Client: My target is a MerR family transcriptional regulator from Acidaminococcus.

Its sequence: MINNKLTIGQMAKINHTTVSTLRLYERLGLLVPATINPENGYRYYDMEQSAVFHTIQTCTLLGLSLKEIESLVETNSFSMIDKMYHEKLEQVKAQIQQLSLQRHMLCKALNGLERYLSLPPEGTFTLQFLHSEYVYSEPADRDYFHEDFGSYLYGISLLYDHLESIHIPARYQFFTGFTMGMANFLEHRYHASQLEAYVDEIYGERPQVLKRKGRLCFCTYVDDFAKLDGALEAMADHCRKNHLQVDGDLICRLLSNIASDDFRRPQPFLRLQIPVLVEPQQKSVNEQPKGREEEVQ

My starting minibinder: MSDKEYSLNVTFDPESDEAISAEAKAYDKDGKEIEDDEEAKEMKELLEKGDKMFDEYLDIIRRYVKLLEKKDE

Co-folded model of the target and the binder:
Amino acid sequence: MINNKLTIGQMAKINHTTVSTLRLYERLGLLVPATINPENGYRYYDMEQSAVFHTIQTCTLLGLSLKEIESLVETNSFSMIDKMYHEKLEQVKAQIQQLSLQRHMLCKALNGLERYLSLPPEGTFTLQFLHSEYVYSEPADRDYFHEDFGSYLYGISLLYDHLESIHIPARYQFFTGFTMGMANFLEHRYHASQLEAYVDEIYGERPQVLKRKGRLCFCTYVDDFAKLDGALEAMADHCRKNHLQVDGDLICRLLSNIASDDFRRPQPFLRLQIPVLVEPQQKSVNEQPKGREEEVQ
Amino acid sequence: MSDKEYSLNVTFDPESDEAISAEAKAYDKDGKEIEDDEEAKEMKELLEKGDKMFDEYLDIIRRYVKLLEKKDE
């Protein structure tokens, strides 16, 4: 049999709370004792007042402050309660979205760091499938193949200002890079055409963000902007030697901007990458119509 | 559910064209490696079998391009 007259200590114990919490609720008018003995001032609660206590606790778990709960009681309006709950729900939804983005970006950063720690030595070649990415791209304001690292970082700061202007927060420190048109690479005219940020896929619906298709790439690596020309020549020579058919723009990607053995020392690590066709798919050069004139329909 | 990402990477010495390493892995949606994936094991076994020239690695990679592209669809 349950005792229907509970002292404040018994009420606190049954509801897994403290006497001071119950005194606070009494002072705020949220939960007052059912009776007070007029002779000694002892406070007694009914067991069913546990339902009111649990309602207050539910509101606090939903993120309402005690002041908001007081306001609900004072307003005594179901339409105001409904409005406050909807507002709180939208606040919680926004927090979940932000935390989900942070978790996703931390997972990508950890995976990127793990892959960085296993990168090939500078100057080696790789054949690697590079997956699709979401890209914000703009015309390069200078030739980043012939600039130093400091000039590149300044250009990136301006790129980040533009991302902020379209409400893509640069505080997530997206990876970046710059490109060269395929024809310029093949003709040994090495200079930058685009400056890029590789943004998270949640921004993929933005009209300014494009999905770059995943491609098999031929890659090499340098640890100094001054080495870029030599690396580009080595790539071009190797493509010719091995009959690799270049099939898209060259991308130079900044993989790291500090030394692995001294985080206070700026040190770029760059991947040069070109998409390649896999030969020898049959190529009938003499028999293929050059359909460029028939693109209009 | 099977939102897997496959990676394939072969590293070469630029002067000799000898492979320094070859790697094939599968990753889940959070970027964690799936160590027992059968497709990644098959790719890795083909990449490690025998001596190969640069263009032979390219031919092996071609066989798996559609698998590598699958997540990007």
């Amino acid at each position: 049999m349950i005792n229907n007259k509970l002292t404040i200590g018994q009420m606190a114990k049954i509801n897994h709370t403290t006497v001071s919490t119950l005194r606070l609720y009494e002072r705020l008018g949220l939960l007052v004792p059912a009776t007070i003995n007029p002779e000694n001032g002892y406070r007694y609660y009914d067991m069913e007042q546990s339902a009111v206590f649990h309602t207050i606790q539910t509101c606090t778990l939903l993120g309402l402050s005690l002041k908001e709960i007081e306001s609900l009681v004072e307003t005594n309006s179901f339409s105001m309660i409904d409005k406050m709950y909807h507002e709180k729900l939208e606040q919680v939804k926004a927090q979940i979205q932000q935390l989900s983005l942070q978790r996703h970006m931390l997972c990508k950063a950890l995976n990127g760091l793990e892959r960085y720690l296993s990168l090939p030595p500078e100057g080696t070649f790789t054949l690697q499938f590079l997956h699709s990415e979401y890209v914000y791209s703009e015309p390069a304001d200078r030739d980043y193949f012939h600039e130093d690292f400091g000039s590149y970082l300044y250009g990136i700061s301006l790129l980040y200002d533009h991302l902020e202007s379209i409400h893509i927060p640069a505080r997530y420190q997206f990876f970046t890079g710059f490109t060269m048109g395929m024809a310029n690479f093949l003709e040994h005219r090495y200079h930058a055409s685009q400056l890029e940020a590789y943004v998270d896929e949640i921004y993929g619906e933005r009209p300014q963000v494009l999905k770059r298709k995943g491609r098999l790439c031929f890659c090499t690596y340098v640890d100094d902007f001054a080495k870029l020309d030599g690396a580009l020549e080595a790539m071009a020579d190797h493509c010719r030697k091995n009959h690799l058919q270049v099939d898209g723009d060259l991308i130079c990607r900044l993989l790291s901007n500090i030394a692995s053995d001294d985080f206070r020392r700026p040190q770029p690590f760059l991947r040069l990458q070109i998409p390649v066709l896999v030969e020898p798919q049959q190529k009938s050069v003499n028999e293929q119509p050059k359909g460029r004139e028939e693109e209009v329909q | 559910m099977s939102d897997k990402e496959y990676s394939l990477n072969v590293t070469f010495d630029p002067e000799s064209d000898e492979a320094i390493s070859a790697e094939a892995k599968a990753y889940d949606k959070d970027g964690k490696e799936i160590e027992d994936d059968e497709e990644a094991k098959e790719m890795k076994e083909l990449l490690e079998k025998g001596d190969k020239m640069f263009d032979e690695y390219l031919d092996i990679i071609r066989r798996y391009v559609k698998l590598l592209e699958k997540k990007d669809e």

Consultant: However plausible they sound, the structures and binding effects here are all computed predictions, not measurements.

Client: Would P14I, D59N and D72E together help or hurt the interaction?

Consultant: Hurt, by prediction, so the starting design remains the baseline. In the binder's second helix, D72 hydrogen-bonds to target H131, S132 and K211, while the longer glutamate only grazes the last two. Loop residue 14 trades packing against target F125 for a backbone bond with G123, and position 59 makes no lasting contact either way. I suspect D72E, but this step doesn't isolate it.

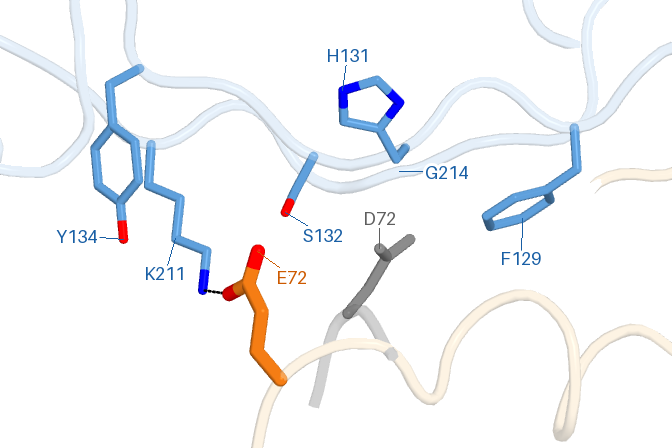
D72E, old side chain gray and new orange, with target residues including H131, S132 and K211 in blue. The close-ups each come from a single predicted structure, whose polar contacts are dashed; the text counts only contacts that most of the models share.

Client: Is the T11I variant going to bind the target worse?

Consultant: Yes, it's predicted to be worse. On the binder's first strand, T11 lies against target T124 and T126. Isoleucine keeps both and adds P120, so the contacts don't explain the loss.

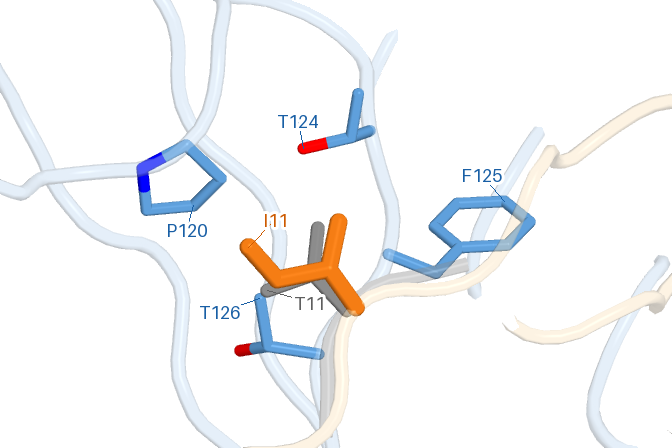
T11I beside target P120, T124 and T126.

Client: Do L8Y, T11L and P14Q push affinity up or down?

Consultant: Sharply down, in the model. Binder L8 pairs its backbone with target F129, while T11 and P14 rest on the target stretch from T124 to T126. The variant can't be placed reliably, so I can't say which contacts fail.

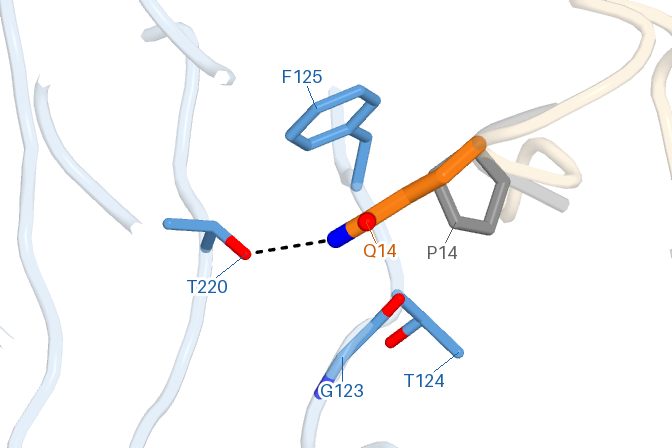
P14Q near target G123, T124 and F125.

Client: Is L8W alone predicted to improve on the baseline?

Consultant: No, it's a large setback. Tryptophan touches target Q128, F129 and L216, but the backbone bond to F129 disappears, and binder L58 loses target L127. The bulky ring may pry the paired strands apart.

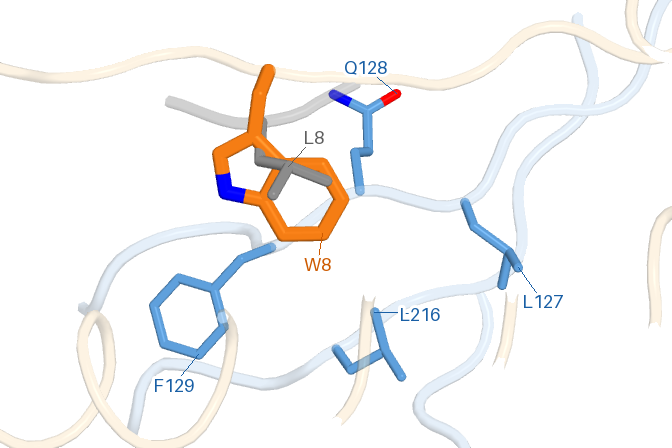
L8W among target L127, Q128, F129 and L216.

Client: Give me a call on N9R: keep, cut, or indifferent?

Consultant: Keep; predicted binding improves, and this becomes the baseline. On the first strand, asparagine touches only target Q128. Arginine also lies along P120 and T126 and hydrogen-bonds to S118, including its backbone. Its length probably supplies packing while delivering a hydrogen-bond donor to a spot asparagine can't reach.

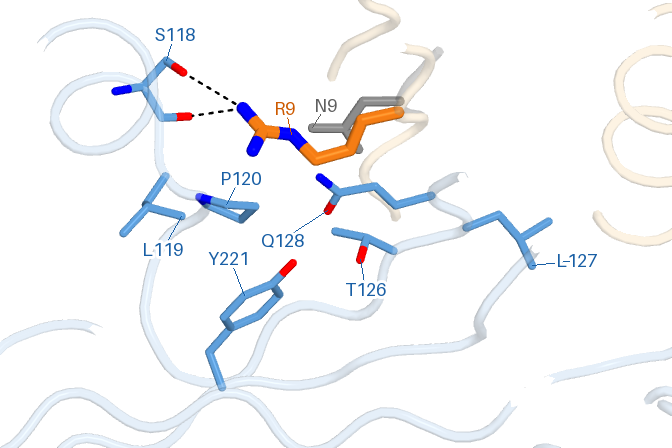
N9R with target S118, P120, T126 and Q128.

Client: Would I regret ordering L8K, K32I and E33D, binding-wise?

Consultant: Probably; modelled binding gets much worse, with no dependable complex to inspect. Binder L8 belongs to the strand pairing at target F129. In the binder's loop, K32 has no stable contact, and E33 sits near target E114, a like-charge pairing that aspartate wouldn't remove. Position 8 is a suspect, given its earlier sensitivity.

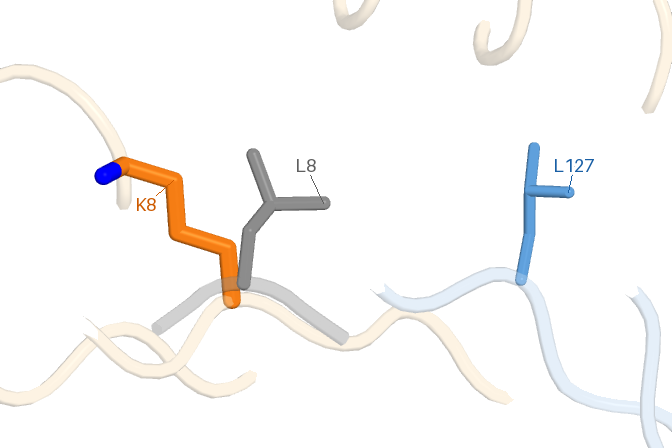
L8K near target L127.

Client: Would L8M, R9W and T11Y help or hurt?

Consultant: Hurt badly, the prediction says. M8 keeps the backbone bond with target F129, and Y11 gains a hydrogen bond to target S118, but W9 retains only Q128 of arginine's partners. Losing that reach may be the cost, though all three strand mutations could contribute.

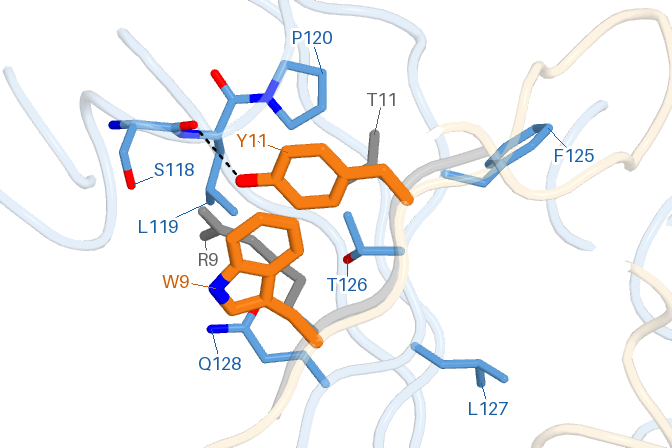
R9W and T11Y with target S118, P120, T126 and Q128.

Client: Is R9Y by itself going to bind worse?

Consultant: Yes, far worse, as computed. Tyrosine touches target Q128 but gives up S118, P120 and T126, and binder F12 loses its packing against target F125. A rigid ring seems a poor substitute for arginine's flexible chain and polar tip.

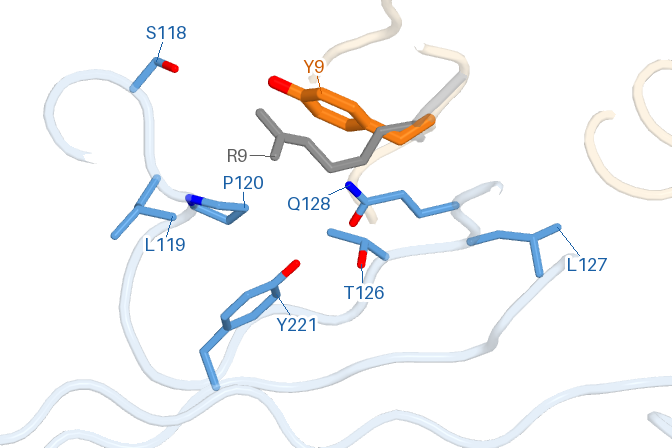
R9Y beside target S118, P120, T126 and Q128.

Client: Which way do F12S, R62Q and L68Y push affinity?

Consultant: Well down, by prediction. In the baseline, strand residue F12 covers target F125 and L127. From the second helix, R62 hydrogen-bonds to the backbone of target V278 and E279, and L68 meets target F129. The variant has no trustworthy placement; removing the F12 ring is one plausible cause.

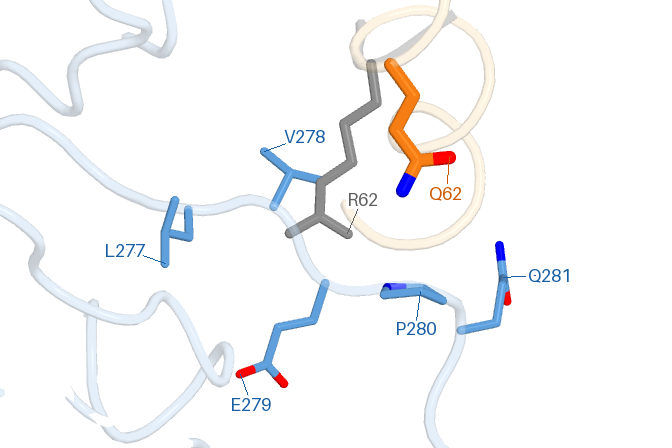
R62Q near target V278, E279 and P280.

Client: Is G31Y predicted to be an improvement on the baseline?

Consultant: No, a step backward. This loop glycine only brushes target N111, whereas tyrosine lies against K108 and N111 and hydrogen-bonds to N111 through its backbone. Binder D72 also changes partners. The added contacts don't explain the decline; perhaps the loop needs glycine's backbone freedom.

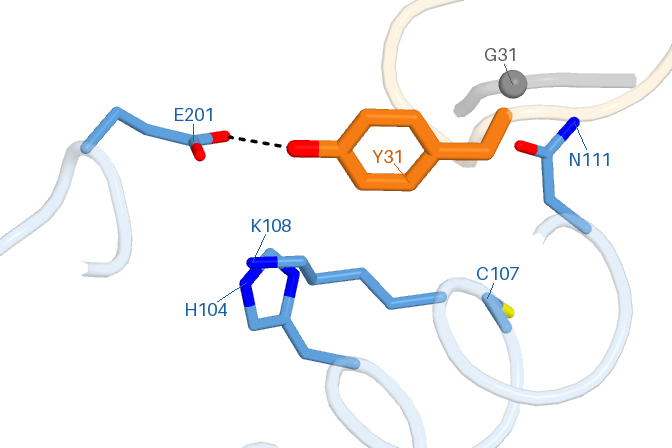
G31Y with target K108 and N111.

Client: Keep, cut, or indifferent on T11I, D17N and Y57Q?

Consultant: Keep; computed binding improves, so all three join R9 in the baseline. I11 adds target P120. On the second strand, residue 17 swaps a salt bridge with target K241 for a hydrogen bond to N242, while helix position 57 has no steady contact before or after. T11I alone ranks worse in the starting design, so either its companions supply the gain or it behaves differently alongside R9.

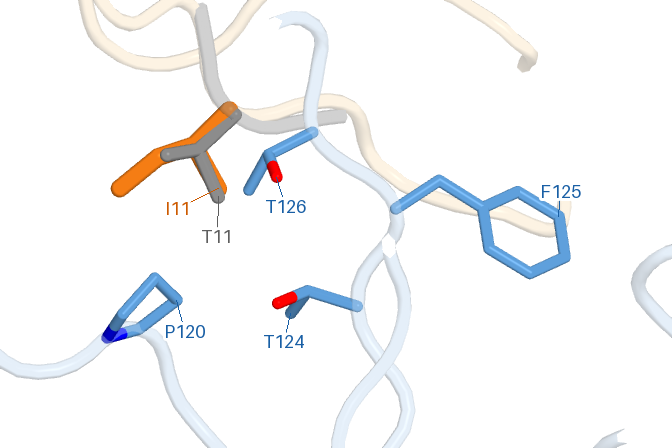
T11I against target P120, T124 and T126.

Client: Is the combination of R9Y, V65T and L68F something I'd regret ordering?

Consultant: Probably; expected binding falls steeply. Y9 again holds only target Q128. On the helix, residue 65 moves from target V278 to F129, and F68 adds target H131, while binder E69 loses F129 and D72 loses H131. R9Y might suffice to explain this, so the helix mutations are hard to judge.

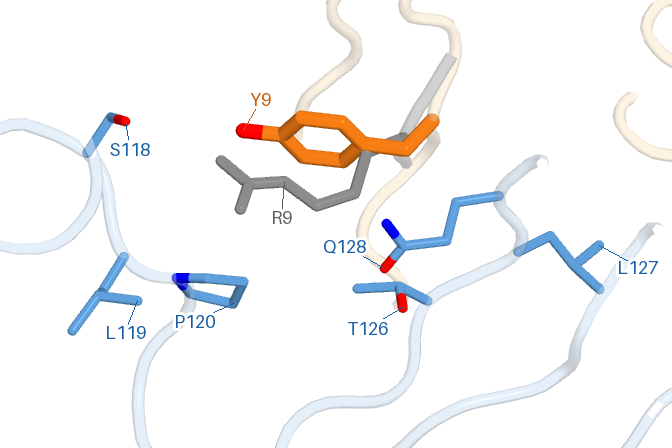
R9Y near target S118, P120 and Q128.

Client: Would Y6S, R9Y and L58T help or hurt?

Consultant: Hurt considerably, in the model. S6 loses the backbone bond to target H131, Y9 loses target S118 and P120, and helix residue 58 leaves target L127 for V278 and Q281. The whole binder shifts, and its F54 comes off target F218 and N242. Strand and helix both seem disturbed, with no single mutation clearly responsible.

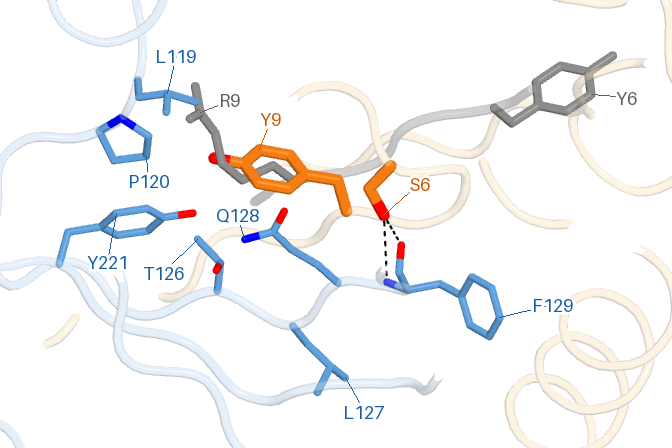
R9Y and Y6S with target T126, Q128 and F129.

Client: Is the variant with Y6L, L68W and E69Y going to bind worse?

Consultant: Yes, predicted binding is worse. L6 preserves the backbone bond to target H131. Both new helix rings still touch target F129, with W68 adding H131 and Y69 adding R215 and V278, but binder D72 loses its hold on H131. That also happens in the step containing L68F, so a ring at 68 may crowd it out.

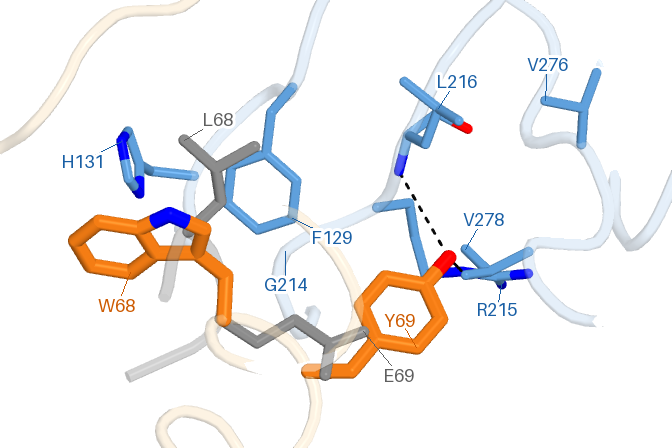
E69Y and L68W among target F129, H131, R215 and V278.

Client: Do V10F, F12T and R62V send affinity up or down?

Consultant: Far down, as modelled. Binder V10 and F12 pair their backbones with target L127 and F125, and R62 bonds to the backbone of target V278. These mutations add bulk at 10, remove a ring at 12 and remove side-chain donors at 62. Any could matter, and no reliable structure emerges to tell them apart.

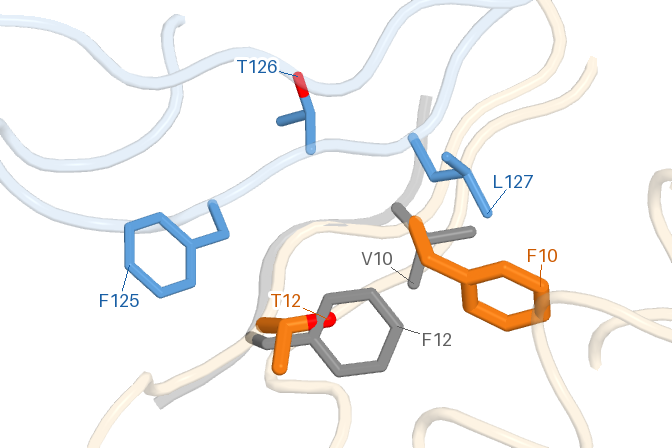
F12T and V10F beside target F125, T126 and L127.

Client: Are E5K, E48D and E56Y predicted to improve on the baseline?

Consultant: Yes, an improvement, and all three carry forward. On the first strand, E5 rests against target H131, which lysine hardly reaches. Helix positions 48 and 56 have no persistent target contact in either form. Elsewhere, binder V65 gains target L216 and D72 gains target F129. The benefit may be indirect; the mutated residues' own contacts don't account for it.

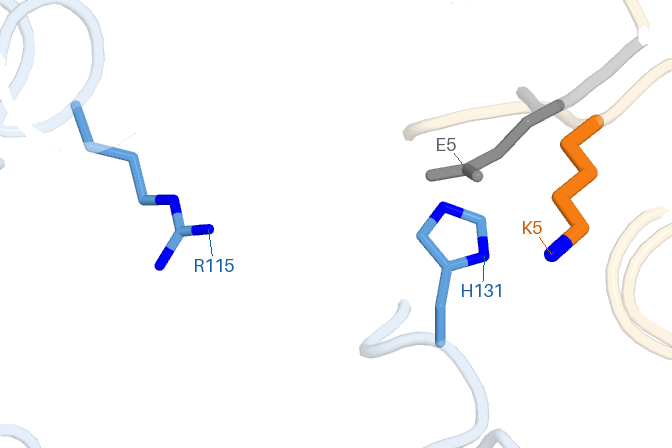
E5K near target R115 and H131.

Client: What's your call on R9Y in this baseline: keep, cut, or indifferent?

Consultant: Cut; predicted binding worsens. Tyrosine again keeps target Q128 while giving up P120, T126 and the bond to S118. Binder K5 picks up target H131, apparently too little to compensate.

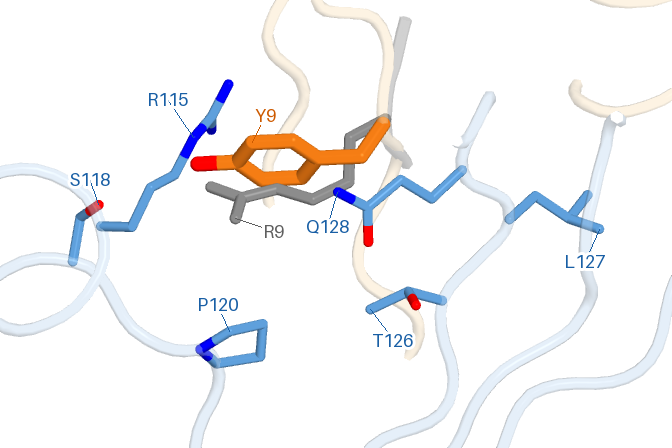
R9Y with target S118, P120, T126 and Q128.

Client: Which design comes out best overall?

Consultant: The one carrying E5K, N9R, T11I, D17N, E48D, E56Y and Y57Q. It is predicted to bind far better than the start, with a confidently modelled interface.

Its sequence: MSDKKYSLRVIFDPESNEAISAEAKAYDKDGKEIEDDEEAKEMKELLDKGDKMFDYQLDIIRRYVKLLEKKDE

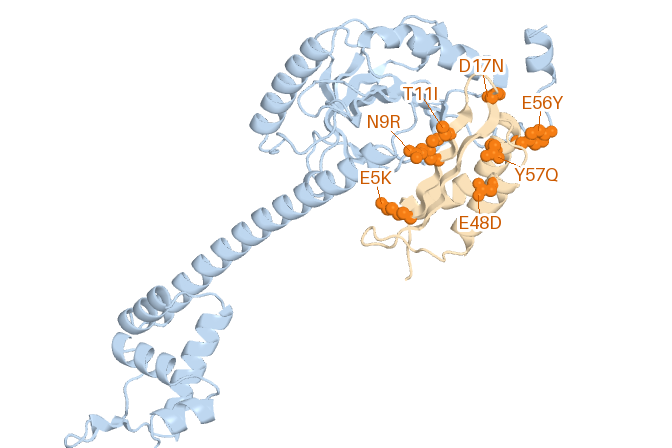
The final complex, target pale blue and binder pale orange, with side chains that differ from the start as orange spheres.

Client: So what does this target want from a binder?

Consultant: The predictions favor a strand that pairs with the target's own, binder L8, V10 and F12 bonding backbone to backbone with target F129, L127 and F125. The best-supported side chain is arginine at 9, lying across target Q128, T126 and P120 to reach S118. The best design also has an aromatic at 12, isoleucine at 11 and asparagine at 17, though support for those comes from combined mutations.

Alongside, the binder's second helix lays hydrophobic F54, L58, I61, V65 and L68 over a target patch including L127, F129, L216 and F218. Polar contacts complete it, from R62 to target V278 and from the short D72 to target S132.

The predictions disfavor tryptophan at 8, aromatics at 9 and tyrosine in place of G31. Less certainly, they argue against other replacements at 8, small polar residues at 12 or 58, rings at 68 and glutamate at 72. Extra contacts alone are a poor guide, since several variants touch more of the target yet are expected to bind less well.